Researcher: The target is a bacterial RNA-binding S4 domain-containing protein, or possibly one domain of it, and the binder is a nanobody.

Target: MNEVRIKDAYIKLDQALKLSGACDLGSDAKYAIQGGKVSVNGEVEERRGRKLHPGDCFSFDGHDYRIVGA

Starting nanobody: QVQLVESGGGLVQAGGSLRLSCAASGYTSSIDTMGWYRQAPGKERELVAGIISGDGYIYYADSVKGRFTISRDNAKNTVYLQMNSLKPEDTAVYYCAAITVYPRIKTYWGQGTQVTVSS

Structure prediction before any mutation:
């Protein structure tokens, strides 16, 4: 399980994909999410702006990530 | 399989307090995170508070900070939500949720408990 550490109360899903290194470019994150390739907490998420809080998990390309607070 | 049972909801006057309980049963060793969500009529379900099993990190929505406290009794596999200084805007069905990460990430939900705050 990879960890994505955030300073703020939440991070948007497309930002989390970039911050984690799962996607290098914002257009790659947009494409992955809107293409149904990303899951949040076990369910497919197609909204780029989905808010992720500490404790939320996302999955992409066979890798799992957890949001953690500062 | 994880099962979650909420209790403690009810009708309360504005400014009052309620304590919600969520008892987890089944394969509870797989739970990574537990939390409380709420859903008011016509609105999307929103995260209220959460607690991570490993490091005990706690998150609160801004709208409830300073009024609500999440806590956990590991011996009973139970999380609590102490709700103080309740407002009519807190009226919703409150759901307990558990996120498991093994073998796959999955969320389990309770059936919900109604909280109604009258002015």
């Amino acid at each position: 399980m990879n960890e994505v550490r955030i300073k703020d109360a939440y991070i948007k899903l497309d930002q989390a994909l970039k911050l984690s290194g799962a996607c290098d470019l914002g257009s790659d994150a947009k494409y992955a999410i809107q293409g149904g390739k990303v899951s949040v907490n076990g369910e497919v998420e197609e909204r780029r702006g989905r808010k992720l809080h500490p404790g939320d998990c996302f999955s992409f390309d066979g890798h799992d990530y957890r949001i953690v607070g500062a | 399989q994880v099962q979650l049972v909420e209790s403690g909801g009810g009708l309360v006057q504005a400014g009052g307090s309620l304590r919600l309980s969520c008892a987890a049963s089944g394969y509870t060793s797989s739970i990574d995170t537990m939390g409380w969500y709420r859903q008011a009529p016509g609105k999307e379900r929103e995260l209220v508070a959460g607690i991570i099993s490993g490091d005990g990190y706690i998150y609160y929505a801004d709208s409830v900070k300073g009024r609500f406290t999440i806590s956990r009794d590991n011996a009973k596999n139970t999380v609590y939500l102490q709700m103080n200084s309740l407002k009519p805007e807190d009226t919703a069905v409150y759901y307990c949720a558990a996120i498991t990460v093994y073998p796959r990430i999955k969320t389990y939900w309770g059936q919900g408990t109604q909280v109604t705050v009258s002015s």

Numbering runs sequentially along each chain, not by an antibody scheme. Where is the site?

Modeller: It spans the target's strand residues Gly55 to Cys57, Ser59, Asp64 and Arg66, and loop residues including Met1, Asn41, Arg47, His53 and Pro54. All structures and outcomes here are computed, not measured.

Researcher: Will Asp32Ile/Ile52Met/Tyr59Arg let the nanobody engage the target more strongly?

Modeller: No, less strongly, the prediction says. Originally Asp32 in CDR1 forms a salt bridge with target Arg66, while in CDR2 Ile52 meets target Gly55 and Tyr59 hydrogen-bonds to target His53. The mutant has no reliable placement. Isoleucine cannot form that bridge, but any of the three could be responsible.

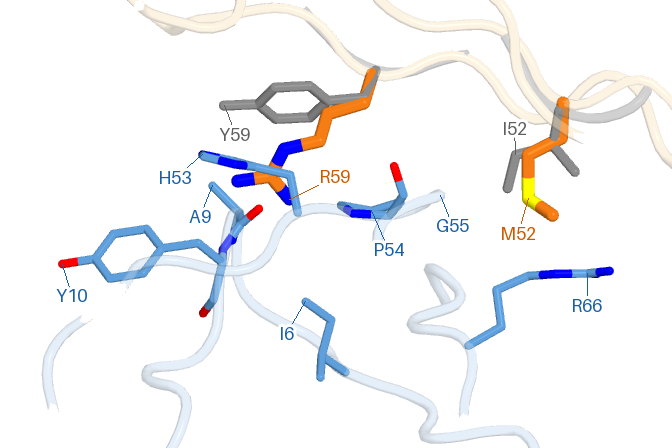
Tyr59Arg and Ile52Met overlaid on the earlier pose near target His53, Pro54 and Gly55, with old side chains gray, new ones orange and target residues blue. Each close-up shows one of several predicted models, with close polar atoms joined by dashes; the description keeps to bonds found in a majority of the models.

Researcher: Does Val101Leu, in CDR3, make it stickier?

Modeller: Yes, it is predicted to be stickier, and becomes the working design. Both side chains rest against target Met1, and the longer leucine may fit that greasy partner better. Binder Tyr57 loses contact with target Gly69.

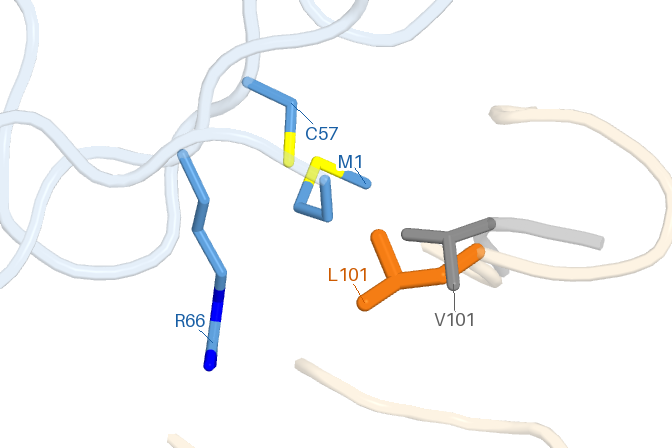
Val101Leu near target Met1, Cys57 and Arg66.

Researcher: Is Tyr57Ile/Leu101Val/Arg104Thr bad news for binding?

Modeller: Yes, predicted binding falls. Ile57 gives up the tyrosine's contact with target Pro54, and 101 returns to the less favored valine. Neither residue at 104, in CDR3, keeps a lasting contact.

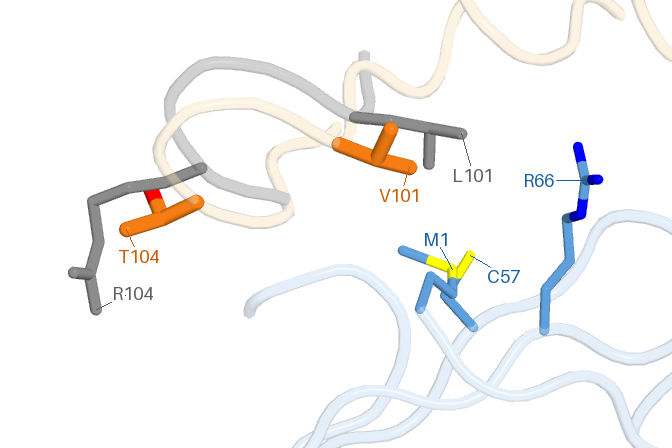
Leu101Val and Arg104Thr near target Met1, Cys57 and Arg66.

Researcher: Does Leu101Ser/Lys106Arg give better affinity than the working design has?

Modeller: No, poorer predicted affinity. Small, polar serine only grazes target Met1, the likelier cause, since lysine and arginine at 106 both just brush target Asn41. Binder Tyr57 regains target Gly69, but that does not compensate.

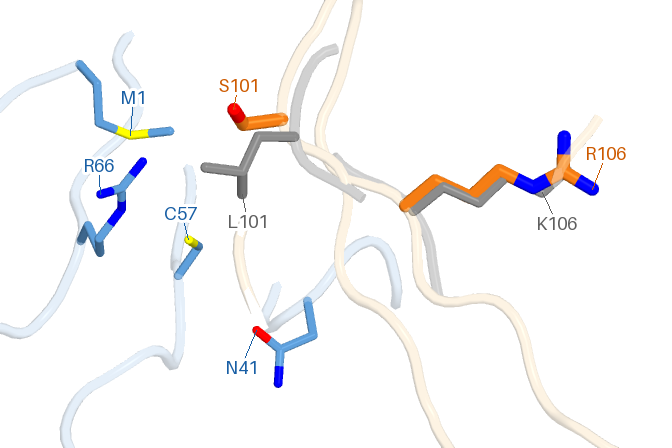
Leu101Ser and Lys106Arg near target Met1 and Asn41.

Researcher: How does Ile52Leu/Leu101Ser change affinity?

Modeller: It probably lowers it, in the model. Ile52 lies against target Pro54 and Gly55 in the working design, whereas leucine keeps only Gly55. Ser101 again nearly loses target Met1, so either replacement could contribute.

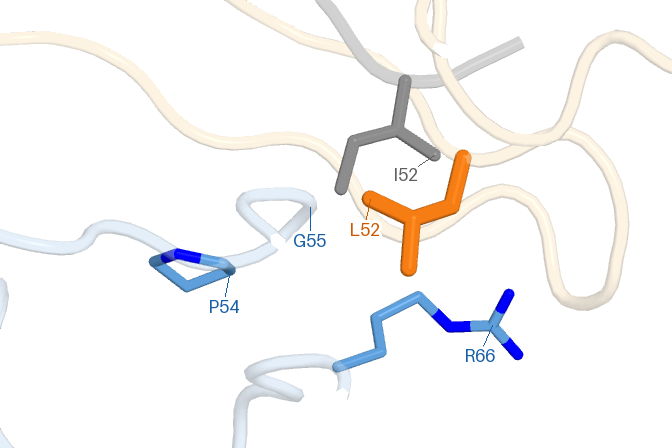
Ile52Leu near target Pro54 and Gly55.

Researcher: Will Ile105Tyr, in CDR3, strengthen engagement?

Modeller: No, predicted engagement is far weaker, with no dependable pose. Ile105 nestles among target Met1, Asn41, Cys57 and Asp64, a space that may be too tight for an aromatic ring.

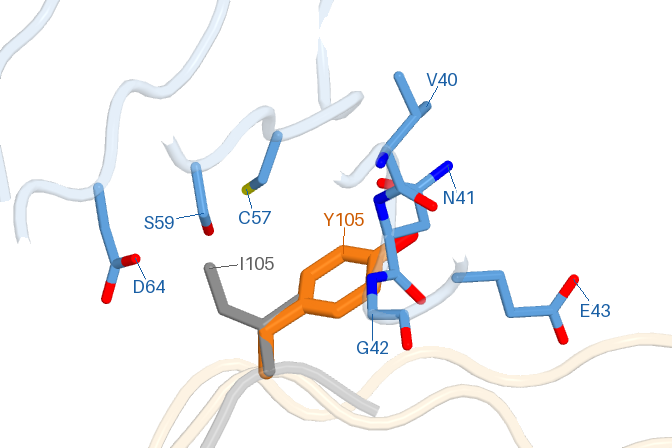
Ile105Tyr overlaid on the earlier pose near target Asn41, Cys57 and Asp64.

Researcher: Is Ser53Gly/Leu101Val stickier?

Modeller: No, much less sticky in the prediction, and its placement is uncertain. Val101 alone merely restores the starting design, which does dock, so suspicion falls on Gly53. Ser53 has no consistent target contact, but glycine may make CDR2 too flexible.

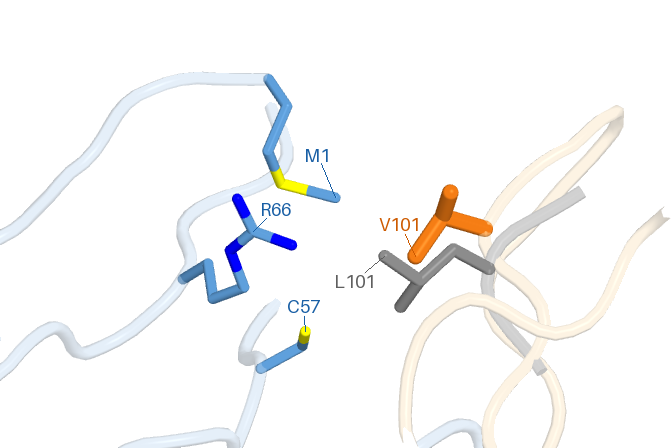
Leu101Val near target Met1, Cys57 and Arg66.

Researcher: Is Lys106Gln bad news?

Modeller: Neither good nor bad for predicted binding, so Lys106 stays. Both residues just skim target Asn41, suggesting the positive charge contributes little.

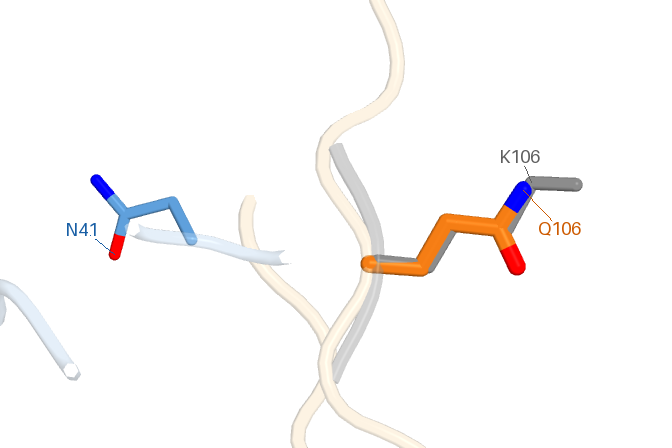
Lys106Gln near target Asn41.

Researcher: Does Ile99Tyr, in CDR3, give better affinity?

Modeller: No, far poorer computed affinity. Ile99 sits against target Asn41, and with tyrosine no credible complex emerges. The ring may crowd that spot.

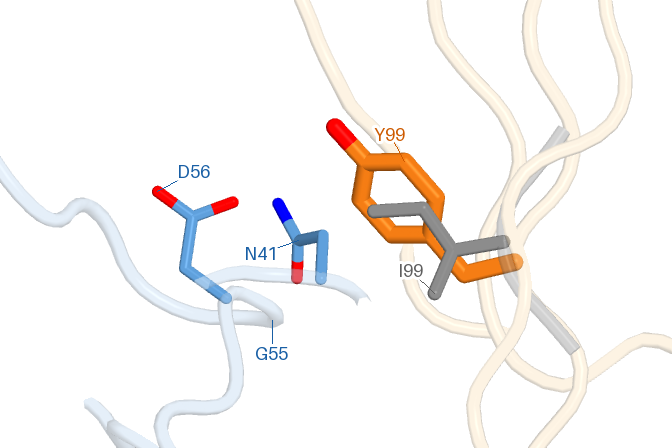
Ile99Tyr near target Asn41, Gly55 and Asp56.

Researcher: How does Lys106Ser change affinity?

Modeller: It probably leaves predicted affinity unchanged, and is not kept. Serine brushes target Asn41 as lysine does, so a long side chain seems unnecessary here.

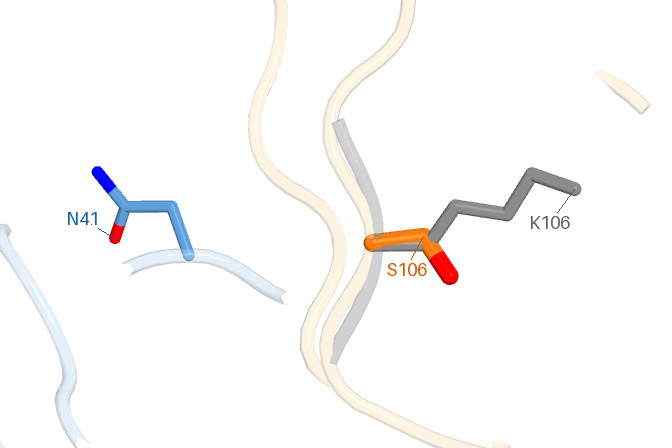
Lys106Ser near target Asn41.

Researcher: Will Asp32Glu/Ile52Thr engage the target more strongly?

Modeller: No, about as strongly in the model, so neither is adopted. Glutamate keeps the salt bridge and also leans on target Arg66. Thr52 largely withdraws from target Pro54 and Gly55, while binder Thr33 gains contact with Gly55 and a hydrogen bond to its backbone. Gains and losses may cancel.

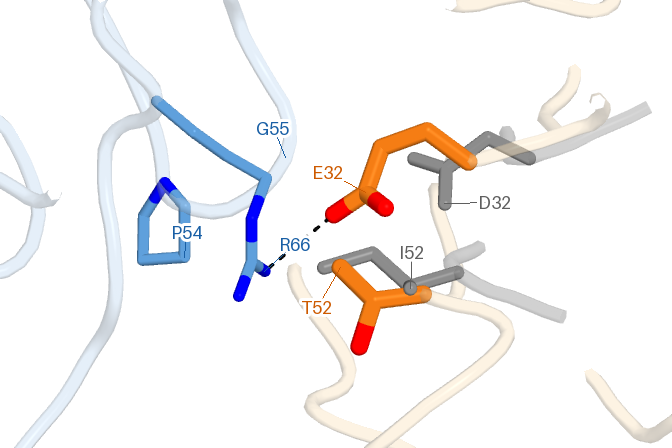
Asp32Glu and Ile52Thr near target Pro54, Gly55 and Arg66.

Researcher: Does Arg104Glu/Lys106Arg make it stickier?

Modeller: Yes, stickier as modelled, and both join the working design. The contacts don't explain it: 104 has no persistent partner before or after, and 106 still grazes target Asn41. Reversing the charge at 104 might alter longer-range electrostatics or the loop's shape.

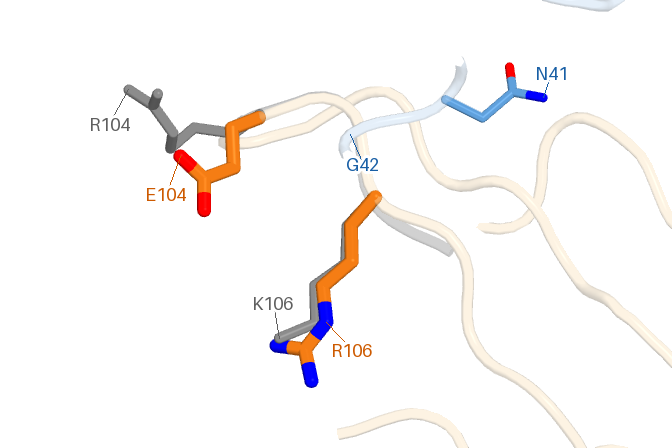
Arg104Glu and Lys106Arg near target Asn41 and Gly42.

Researcher: Is going back with Arg106Lys bad news?

Modeller: Neither good nor bad, by prediction, and Arg106 stays. The faint contact with target Asn41 persists. With 106 making no difference, the preceding gain points to Glu104.

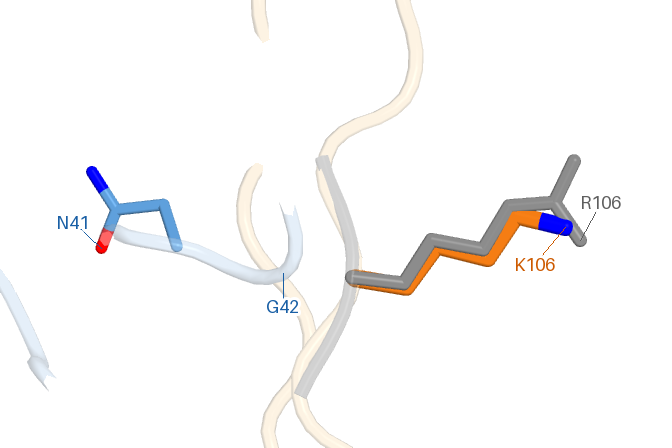
Arg106Lys near target Asn41 and Gly42.

Researcher: Does Ser53Leu give better affinity?

Modeller: Yes, better predicted affinity, and it is carried forward. Neither residue holds a target contact, so the reason is unclear. Leucine may steady CDR2, which would fit the poor result with glycine.

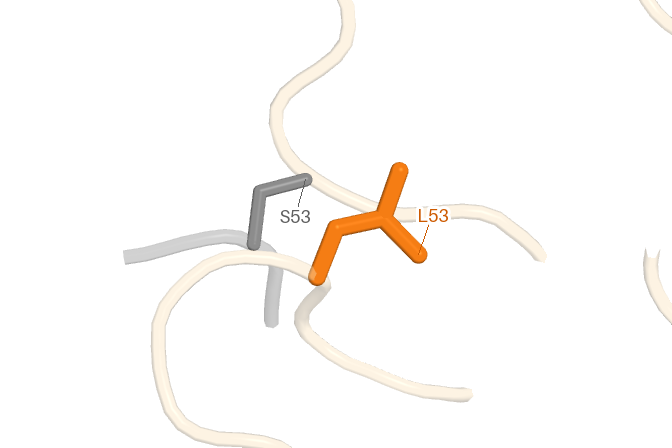
Ser53Leu, with no target residue close enough to draw.

Researcher: How does Asp32Glu/Arg106Asn change affinity?

Modeller: It probably lowers it sharply, according to the model. The salt bridge to target Arg66 survives, and Asn106 brushes target Gly42 as well as Asn41. These contacts don't account for the drop, and since Glu32 and other residues at 106 are tolerated in earlier mutants, neither can be singled out.

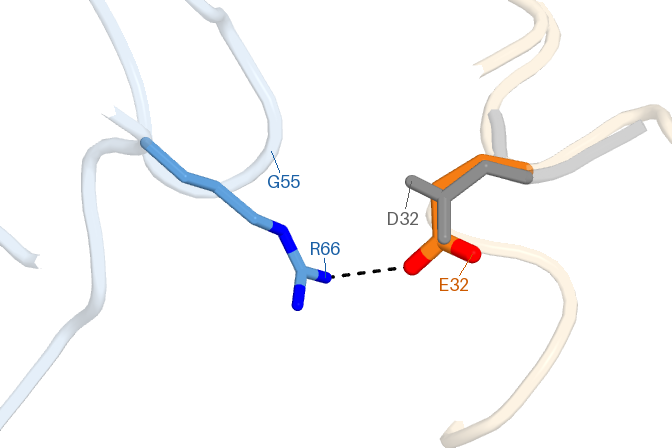
Asp32Glu near target Gly55 and Arg66.

Researcher: Will Tyr57Met/Tyr59His/Ile99Leu engage more strongly?

Modeller: Yes, more strongly in the prediction, and all three enter the working design. Each keeps its target partner: Met57 meets Pro54, His59 meets His53 and Leu99 meets Asn41. Binder Ile52 loses target Pro54. Slimmer residues in place of the tyrosines may fit more snugly, but the credit cannot be divided.

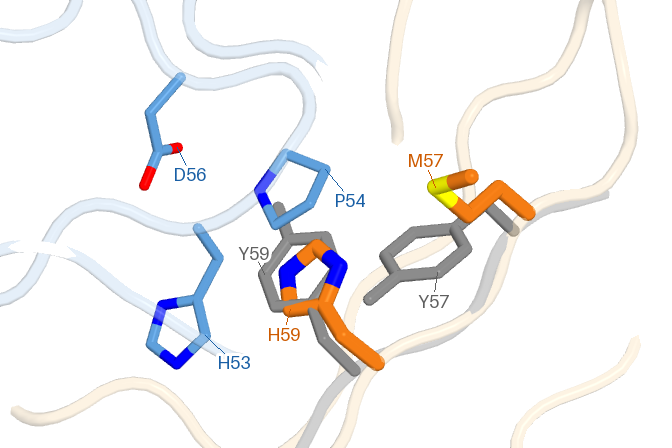
Tyr59His and Tyr57Met near target His53, Pro54 and Asp56.

Researcher: Is Leu99Phe stickier?

Modeller: No, it is predicted to be far less sticky. Phenylalanine still reaches target Asn41, but the nanobody shifts and its Ile105 loses target Met1. This ring lacks tyrosine's hydroxyl, so bulk looks like the shared problem.

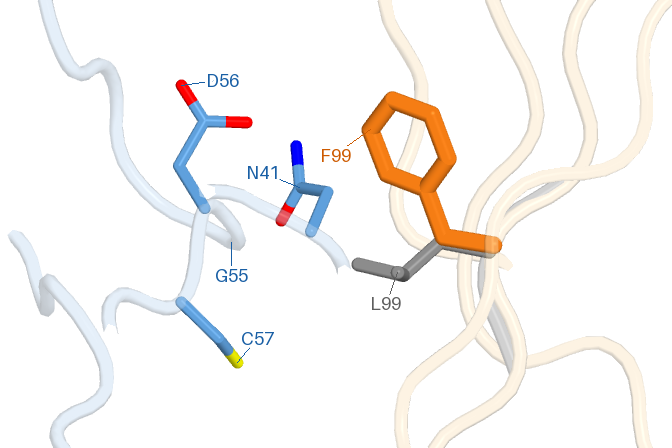
Leu99Phe near target Asn41, Gly55, Asp56 and Cys57.

Researcher: Is Asp32Pro bad news?

Modeller: Yes, very bad for predicted binding, with no trustworthy pose. Proline cannot replace the salt bridge to target Arg66, and it may also distort CDR1.

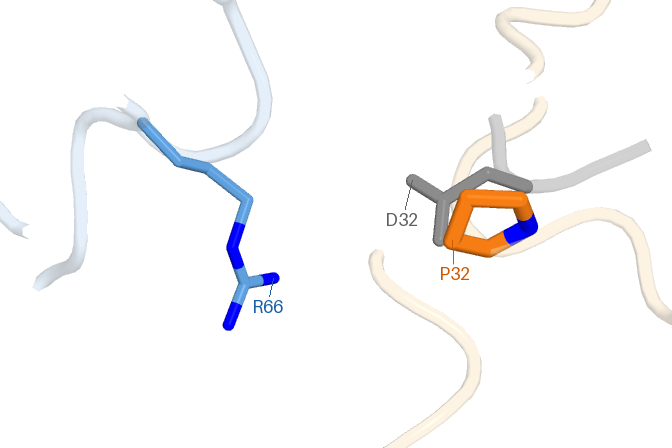
Asp32Pro near target Arg66.

Researcher: Does Ile52Val/Leu99Tyr give better affinity?

Modeller: No, far poorer expected affinity. Ile52 meets target Gly55 and Leu99 meets target Asn41, but the mutant finds no convincing placement. Tyr99 is the likely cause, given its earlier effect alone, though valine's share is unknown.

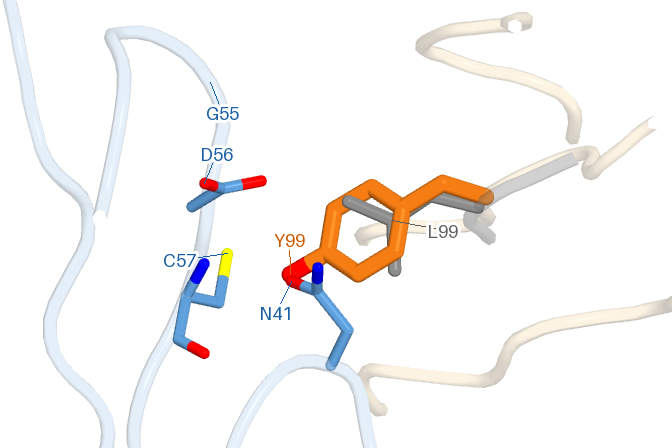
Leu99Tyr overlaid on the earlier pose near target Asn41, Gly55, Asp56 and Cys57.

Researcher: Which design is best overall?

Modeller: The one carrying Ser53Leu/Tyr57Met/Tyr59His/Ile99Leu/Val101Leu/Arg104Glu/Lys106Arg. Its predicted binding is far better than the start's, and its interface is modelled with confidence.

Final nanobody: QVQLVESGGGLVQAGGSLRLSCAASGYTSSIDTMGWYRQAPGKERELVAGIILGDGMIHYADSVKGRFTISRDNAKNTVYLQMNSLKPEDTAVYYCAALTLYPEIRTYWGQGTQVTVSS

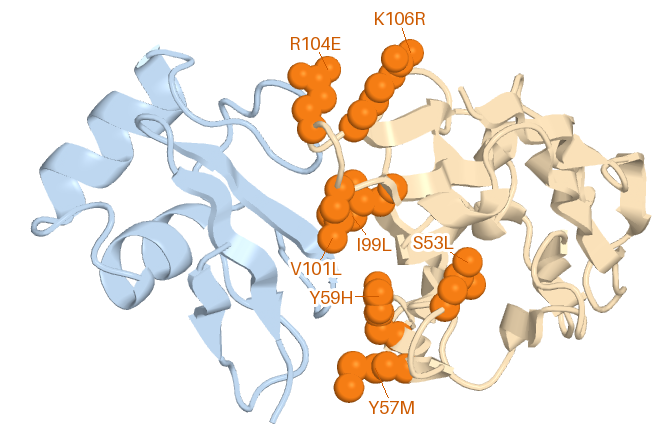
The final complex, with the target pale blue, the binder pale orange and side chains that differ from the start as orange spheres.

Researcher: So what does this target want from a binder?

Modeller: The predictions favor an acidic residue at binder position 32, facing target Arg66, and branched aliphatic residues at 99 and 105: leucine or isoleucine against target Asn41, and isoleucine among target Met1, Asn41, Cys57 and Asp64. In CDR2, Ile52, Met57 and His59 cover target Gly55, Pro54 and His53 respectively.

Several contacts come from positions never varied. Binder Glu44 forms a salt bridge with target Arg47, Leu47 rests against target His53, and Thr107 and Trp109 hydrogen-bond to target Asn41 and Glu43 respectively.

Leucine is favored at 101, although its contact with target Met1 is not evident in the final model. Leu53 and Glu104 appear to help indirectly, while 106 accepts lysine, arginine, glutamine or serine. The predictions argue against aromatic rings at 99 or 105, proline at 32, glycine at 53 and probably serine at 101.